Q: How does a binder grip a helical surface where oily side chains lie beside charged ones? The target is an ArnR1-like winged helix-turn-helix domain-containing protein from a Nitrososphaerota archaeon, and the binder is a nanobody.

Target: MKYRGRMEIIAMILQTAAEGTTKTRIMYAAYLSFQQVNDYLEFLQENDLLQYENETGFYRVTEKGYTFLRISNELNDLTSFKNSVFNDTFGI

Starting nanobody: QVQLVESGGGLVQPGGSLRLSCAASGFTSSTYVMGWFRQDPGKEREFVAALITFLGLTAYADSVKGRFTISRDNAKNTLYLQMNNPKPEDTAVYYCARLDVTLRSGRLVSDVYWGQGTQVTVSS

Modelled complex:
């Protein structure tokens, strides 16, 4: 129950940023440490799922980021074990 | 015309290995997920593994984690499922699936494509 898969965390970040948001808001909404939020924001920007908007200082979801959210929802609907896709832990 | 064709199914001994292939053709979207599902007669289709191709992220059902590995050969447009240490419980028809998400008329639309399936039988 405390473990969250990377897909679940990414989805939470993107949902939080749907209307534009700050790093601090993302950190609290997705229950991330400072190091974790920085790593995720770097990953999401490198993969064009999230963009930093200089004019507002906000992070905003890209078209590709919304595509990921749709994929995440559809995968949950397709599985007979709704948590199996999101139960993939990265704690090797 | 889009198509998913599975191959590599068959009979395997417990503790052996088998690799399933799914060749994809005719697809144009670059933002997609591919995965494997399996089904016993009279039961619902069960998730096995997925690869979110544009992020390189994988997910596995708990029942196969550590034994099965999903991968893709980009040059051949082929998805693989490497099945190590199969158990009799893994006996099923295995289906390749692809989920495309595209933007149409300002809305995200999803399309799901299924292969015809390949039988895997793990002898008891």
């Amino acid at each position: 129950m405390k473990y969250r898969g990377r897909m679940e965390i990414i989805a939470m970040i993107l949902q939080t940023a749907a209307e534009g948001t700050t790093k601090t808001r993302i950190m609290y909404a997705a229950y991330l440490s400072f190091q974790q939020v920085n790593d995720y924001l770097e990953f999401l920007q490198e993969n064009d799922l999230l963009q930093y908007e200089n004019e507002t200082g906000f992070y905003r979801v890209t078209e590709k980021g919304y595509t990921f959210l749709r994929i995440s929802n559809e995968l949950n609907d397709l599985t007979s074990f709704k948590n199996s896709v999101f139960n993939d832990t990265f704690g090797i | 015309q889009v198509q998913l064709v599975e191959s590599g199914g068959g009979l395997v001994q417990p503790g052996g290995s088998l690799r399933l292939s799914c060749a994809a053709s005719g697809f144009t979207s670059s933002t997609y997920v591919m995965g494997w599902f399996r089904q016993d007669p009279g039961k619902e289709r069960e998730f096995v593994a997925a690869l979110i191709t544009f992020l390189g992220l994988t997910a596995y059902a708990d029942s196969v984690k550590g034994r099965f590995t999903i991968s893709r050969d980009n040059a051949k447009n082929t998805l693989y499922l490497q099945m190590n240490n199969p158990k009799p419980e893994d006996t099923a028809v295995y289906y390749c699936a692809r989920l495309d998400v595209t933007l149409r008329s300002g809305r995200l639309v999803s399309d799901v494509y299924w292969g015809q399936g390949t039988q895997v039988t793990v002898s008891s």

A: The starting design lays nonpolar side chains against target Phe68, Ile71, Leu75 and Leu78, and hydrogen-bonds to target Arg70 and Glu74. All structures and binding effects here are computed, not measured. Numbering runs sequentially along each chain, not by an antibody scheme.

Q: Consider Tyr32 to Asn in the binder's CDR1, where the tyrosine has no stable target contact. Does it raise, lower or preserve predicted binding?

A: It raises it greatly, giving a new running best. Asn32 has no stable contact either, but the pose shifts: binder Leu103 meets target Glu63, and binder Phe54 leaves target Phe68. The effect may be indirect, through loop shape.

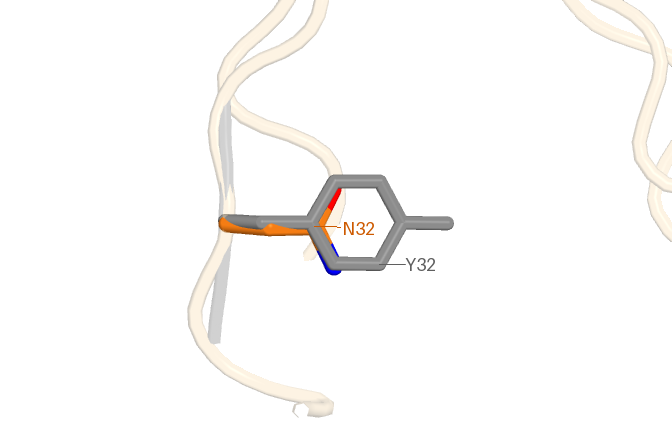
Tyr32 to Asn, old side chain gray and new orange, with no target residues (blue in other close-ups) near enough to draw. The close-ups each come from a single predicted structure, whose polar contacts are dashed; the text goes by what most predictions agree on, which may be fewer bonds.

Q: In CDR3, Leu108 touches target Tyr66, Thr67 and Arg70, while Ser110 hydrogen-bonds to target Arg70 and Glu74. Would Leu108 to Asp with Ser110 to Thr leave binding unaffected?

A: No, predicted binding drops sharply. Asp108 gains a hydrogen bond to target Thr67, but the pose moves and the pair's bonds to Arg70 and Glu74 disappear. Lost packing and bonding may both contribute.

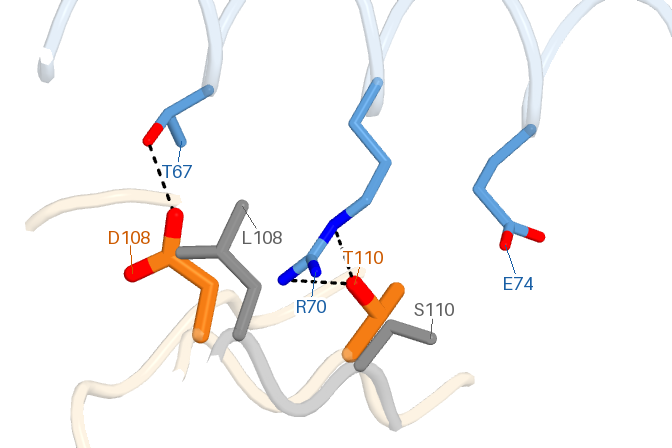
Leu108 to Asp and Ser110 to Thr near target Thr67, Arg70 and Glu74, with the old binder overlaid on the new pose.

Q: Assume Val33 to Ile, where CDR1 rests on target Ile71 and Leu75. Is binding predicted to drop?

A: Yes, steeply. Ile33 keeps both partners, but binder Phe37 loses target Leu78. The extra carbon may crowd a tight fit.

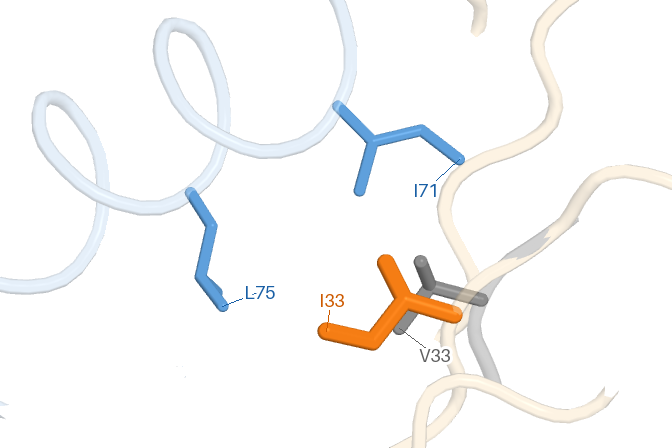
Val33 to Ile beside target Ile71 and Leu75.

Q: CDR3's Val101 lies against target Thr67, Arg70 and Ile71. Val101 to Asp would impair recognition: true?

A: True, severely, in the prediction. No reliable pose emerges. Burying a carboxylate probably costs more than the nearby arginine can repay.

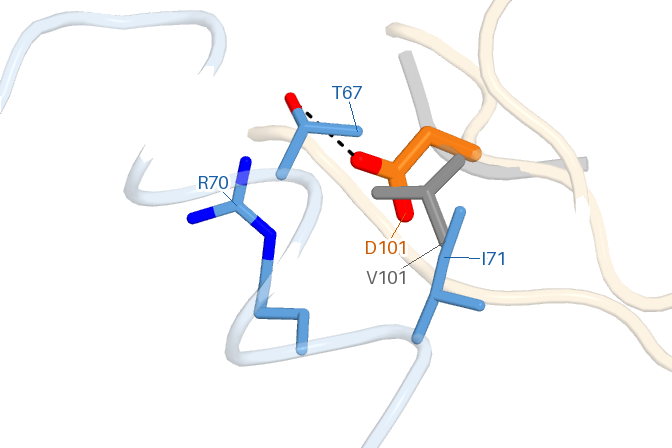
Val101 to Asp with target Thr67, Arg70 and Ile71.

Q: The next step pairs Val33 to Ile, at target Ile71 and Leu75, with Leu108 to Arg, at target Tyr66, Thr67 and Arg70. Does this variant hold on as well as the running best?

A: No, it is predicted to hold far less well, and its placement is uncertain. Ile33 alone is already costly, so the arginine's share is unknown.

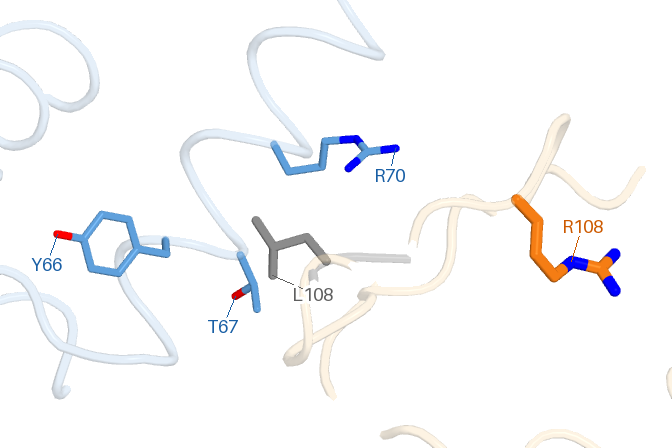
Leu108 to Arg, overlaid on the earlier pose, near target Tyr66, Thr67 and Arg70.

Q: CDR3's Leu103 touches target Glu63. How does Leu103 to Arg, again with Val33 to Ile, affect the favorability of binding?

A: Computed favorability goes down. In a shifted pose, Arg103 forms a salt bridge with Glu63, and Ile33 retains target Ile71 and Leu75. The charge pair apparently cannot offset the isoleucine's cost.

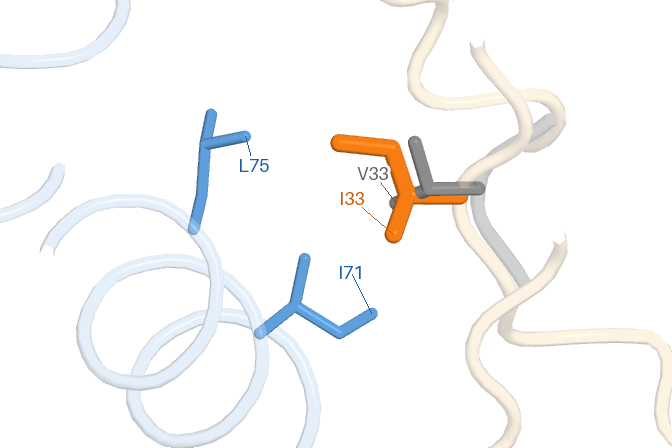
Val33 to Ile against target Ile71 and Leu75.

Q: CDR1's Thr31 grazes target Lys64, Thr67 and Ile71, and CDR2's Leu57 contacts target Phe43. Does Thr31 to Ile with Leu57 to Ile raise, lower or preserve binding?

A: It lowers predicted binding. Ile31 settles on Thr67 and Ile57 keeps Phe43, but the pose moves and binder Leu103 loses target Glu63. Either mutation could be responsible.

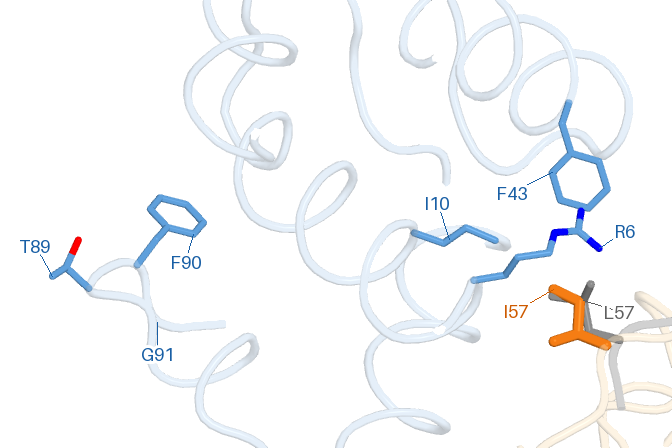
Leu57 to Ile amid target residues including Arg6, Ile10 and Phe43.

Q: Would Val101 to Thr, at target Thr67, Arg70 and Ile71, leave binding unaffected?

A: No, modelled binding falls. Thr101 keeps those neighbors, but binder Ser110 loses its hydrogen bond to target Glu74, despite added packing elsewhere. Threonine resembles valine in shape, so this result, like the aspartate's, suggests polarity is unwelcome here.

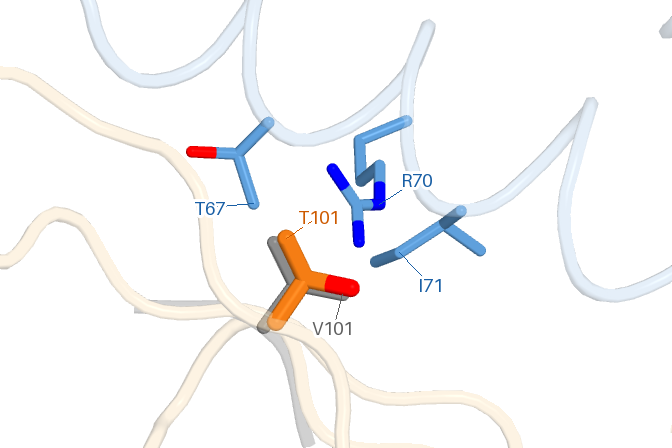
Val101 to Thr beside target Thr67, Arg70 and Ile71.

Q: Suppose Phe54 to Met replaces the CDR2 ring lying on target Lys64 and Ile71. Is binding predicted to drop?

A: Yes. Met54 retains only Lys64, while binder Leu57 and Leu103 lose target Phe43 and Glu63 respectively. A flexible chain probably fills this space less well than a flat ring.

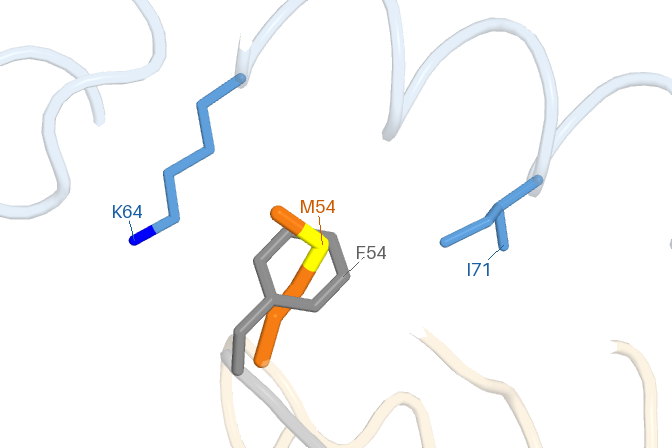
Phe54 to Met with target Lys64 and Ile71.

Q: Phe54 to Ser removes that same ring, and Thr31 to Ser trims a residue skimming target Lys64, Thr67 and Ile71. Is it true that together they impair recognition?

A: True, predicted recognition suffers badly, with no dependable pose. Losing the ring is a plausible cause, given the methionine result, though this step does not isolate it.

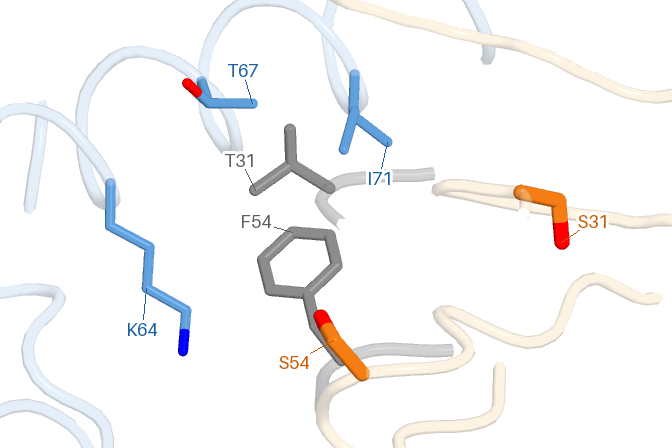
Phe54 to Ser and Thr31 to Ser near target Lys64, Thr67 and Ile71.

Q: With Leu57 to Phe, at the contact with target Phe43, does the binder hold on as well?

A: Yes, about as well by prediction, and the running best keeps leucine. Phe57 adds target Ile10 and Asp88, and other contacts form, but binder Leu99 loses target Ile71. More contacts need not mean a better design.

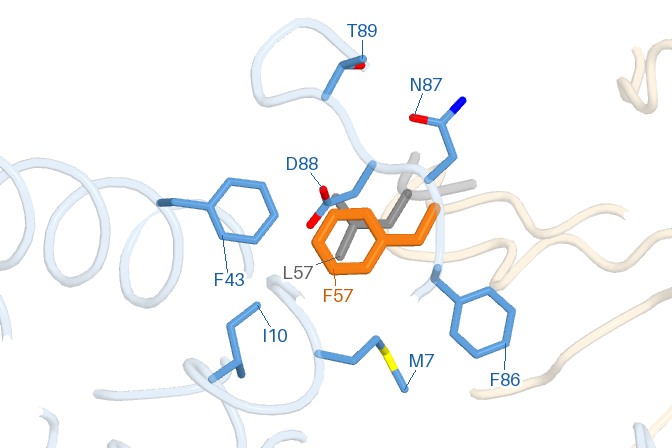
Leu57 to Phe among target residues including Ile10, Phe43 and Asp88.

Q: CDR2's Ile52 touches target Met7 and Phe68, and binder Val33 still touches target Ile71 and Leu75. How does Val33 to Ile with Ile52 to Ala affect favorability?

A: Predicted favorability goes up, and both mutations join the running best. In a shifted pose, Ile33 spans target Phe68, Ile71, Ser72 and Leu75, while Ala52 keeps Phe68. Binder Phe54 trades Ile71 for Phe68, and binder Val101 leaves target Arg70 and Ile71. Shrinking position 52 plausibly makes room for the isoleucine that is costly alone.

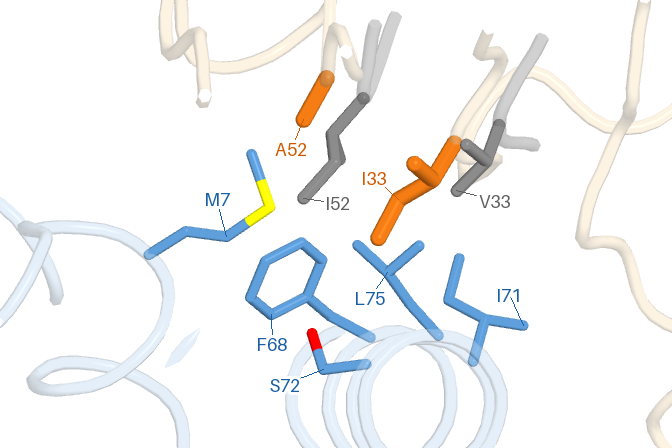
Val33 to Ile and Ile52 to Ala with target Met7, Phe68, Ile71, Ser72 and Leu75.

Q: Binder Ser110 now only brushes target Arg70, Ile71 and Glu74. Does Ser110 to Ala raise, lower or preserve binding?

A: It greatly lowers predicted binding. Ala110 grazes Arg70, binder Thr31 and Ile33 lose target Phe68, and binder Val101 regains Ile71. The faint local contacts do not explain so large an effect.

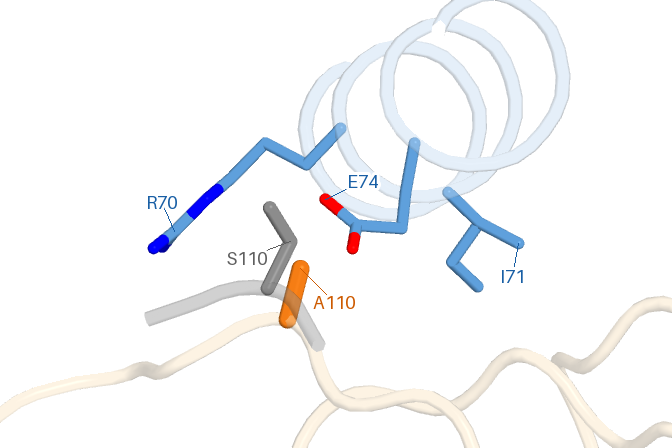
Ser110 to Ala near target Arg70, Ile71 and Glu74.

Q: Binder Leu108 also has only a glancing contact with target Arg70. Would Leu108 to Arg with Ser110 to Pro leave binding unaffected?

A: No, predicted binding rises, and the pair enters the running best. Arg108 makes a backbone hydrogen bond to Arg70, and Pro110 rests against that same residue. Proline may steady the loop, but neither mutation can be credited separately.

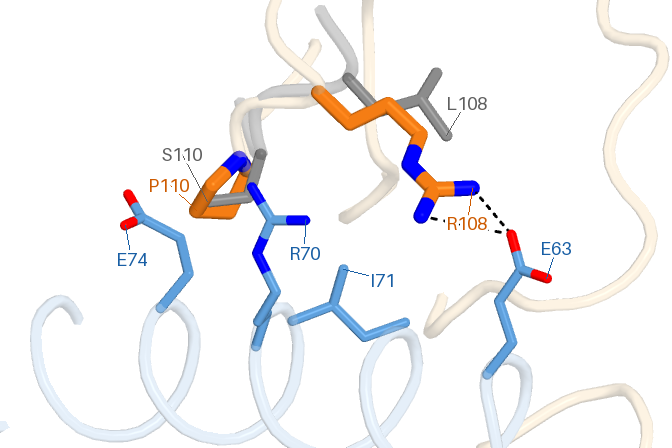
Leu108 to Arg and Ser110 to Pro with target Glu63, Arg70, Ile71 and Glu74.

Q: In CDR2, Ala52 contacts target Phe68, and Thr58 just reaches target Met7. Given Ala52 to Phe with Thr58 to Ile, is binding predicted to drop?

A: Yes, heavily. Phe52 adds target Met7, Leu75, Phe86 and Phe90, while Ile58 has no lasting contact. The pose shifts and binder Ile33 loses Phe68, suggesting renewed crowding, although Ile58 may contribute.

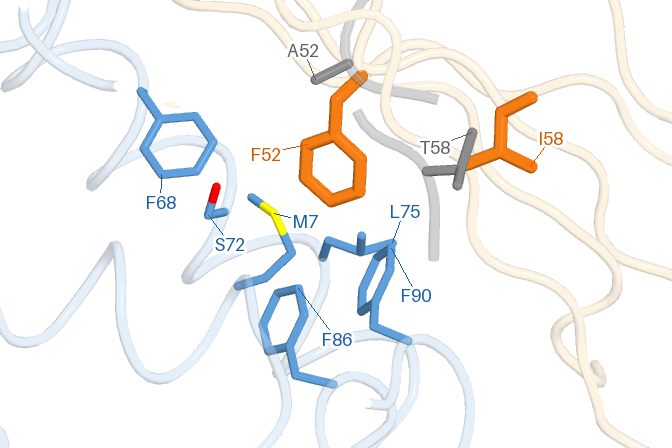
Ala52 to Phe and Thr58 to Ile amid target residues including Met7, Phe68 and Leu75.

Q: CDR3's Leu99 sits against target Glu74 and Leu75. Leu99 to Arg would impair recognition: true?

A: True, the predicted loss is large, and no convincing pose remains. Despite the nearby glutamate, this spot probably needs nonpolar packing more than an opposite charge.

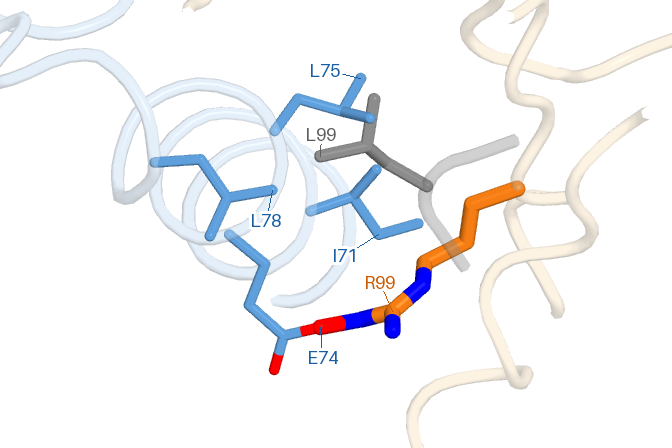
Leu99 to Arg beside target Ile71, Glu74, Leu75 and Leu78.

Q: With Ala52 to Pro, at the contact with target Phe68, does the binder hold on as well?

A: No, its predicted hold is far weaker, with no trustworthy placement. Proline restricts the backbone and removes an amide hydrogen, which may distort CDR2.

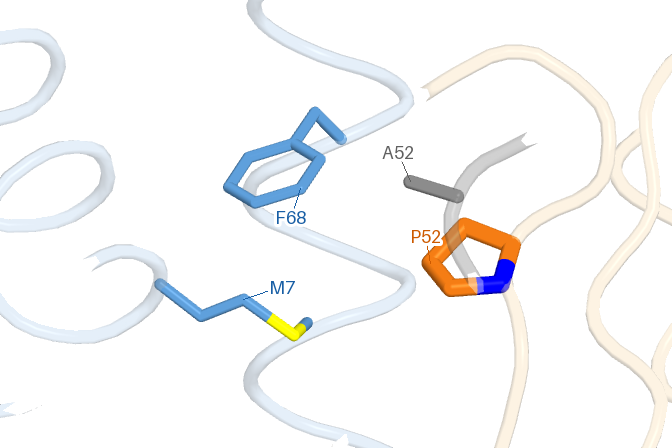
Ala52 to Pro near target Met7 and Phe68.

Q: Binder Leu55 nestles among target Phe43, Asn47, Leu49 and Phe68. How does Leu55 to Phe affect favorability when joined by Thr58 to Ile, at the light contact with target Met7?

A: Computed favorability falls sharply, and the pose is unresolved. The ring may overfill leucine's niche, but Ile58 appears only in poorly faring pairs and could share the blame.

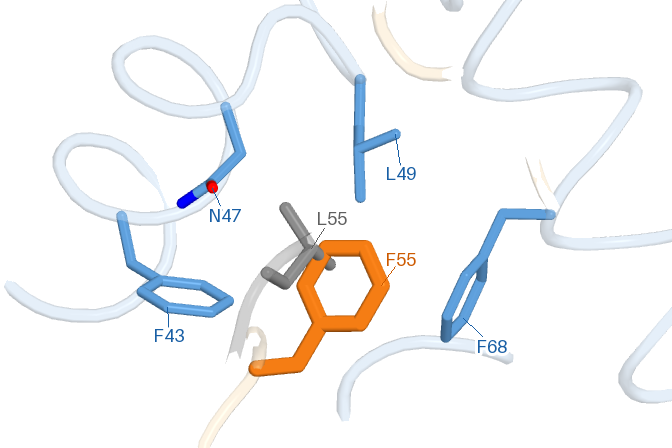
Leu55 to Phe with target Phe43, Asn47, Leu49 and Phe68.

Q: Which design is best overall?

A: The one carrying Tyr32 to Asn, Val33 to Ile, Ile52 to Ala, Leu108 to Arg and Ser110 to Pro. It is predicted to bind far better than the start, with a confidently modelled interface.

Its sequence: QVQLVESGGGLVQPGGSLRLSCAASGFTSSTNIMGWFRQDPGKEREFVAALATFLGLTAYADSVKGRFTISRDNAKNTLYLQMNNPKPEDTAVYYCARLDVTLRSGRRVPDVYWGQGTQVTVSS

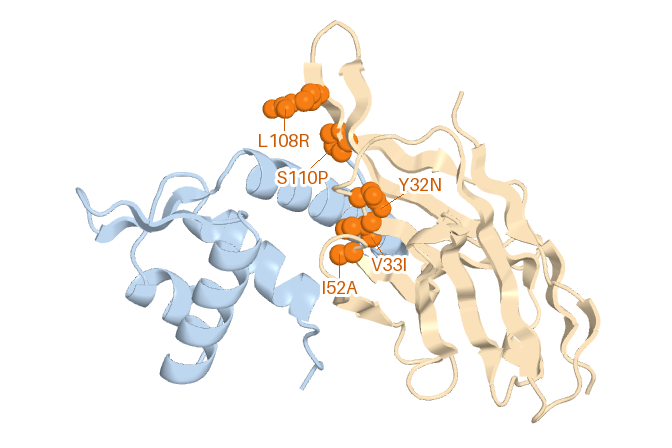
The whole final complex, target pale blue and binder pale orange, with side chains that differ from the start as orange spheres.

Q: What does this target want from a binder?

A: The predictions favor a closely fitted nonpolar face. Binder Ile33, paired with a small Ala52, covers the patch around target Phe68, supported by an aromatic Phe54 and an aliphatic Leu55. Binder position 57 accepts leucine or phenylalanine against target Phe43. The binder's Leu99, Val112 and framework Phe37, Phe47 and Trp114 cover target Leu75, Leu78 and Thr79. Binder Arg108 with Pro110 suits target Arg70, and Asn32 helps without a steady contact.

They disfavor charge at binder position 99, bulk at both 33 and 52, proline at 52, losing the ring at 54 and alanine at 110. Polarity at 101 is also disfavored, at least while that residue lies against target Ile71. Side chains sharing a patch are best judged together, since a mutation that is costly alone can belong to a favorable pair.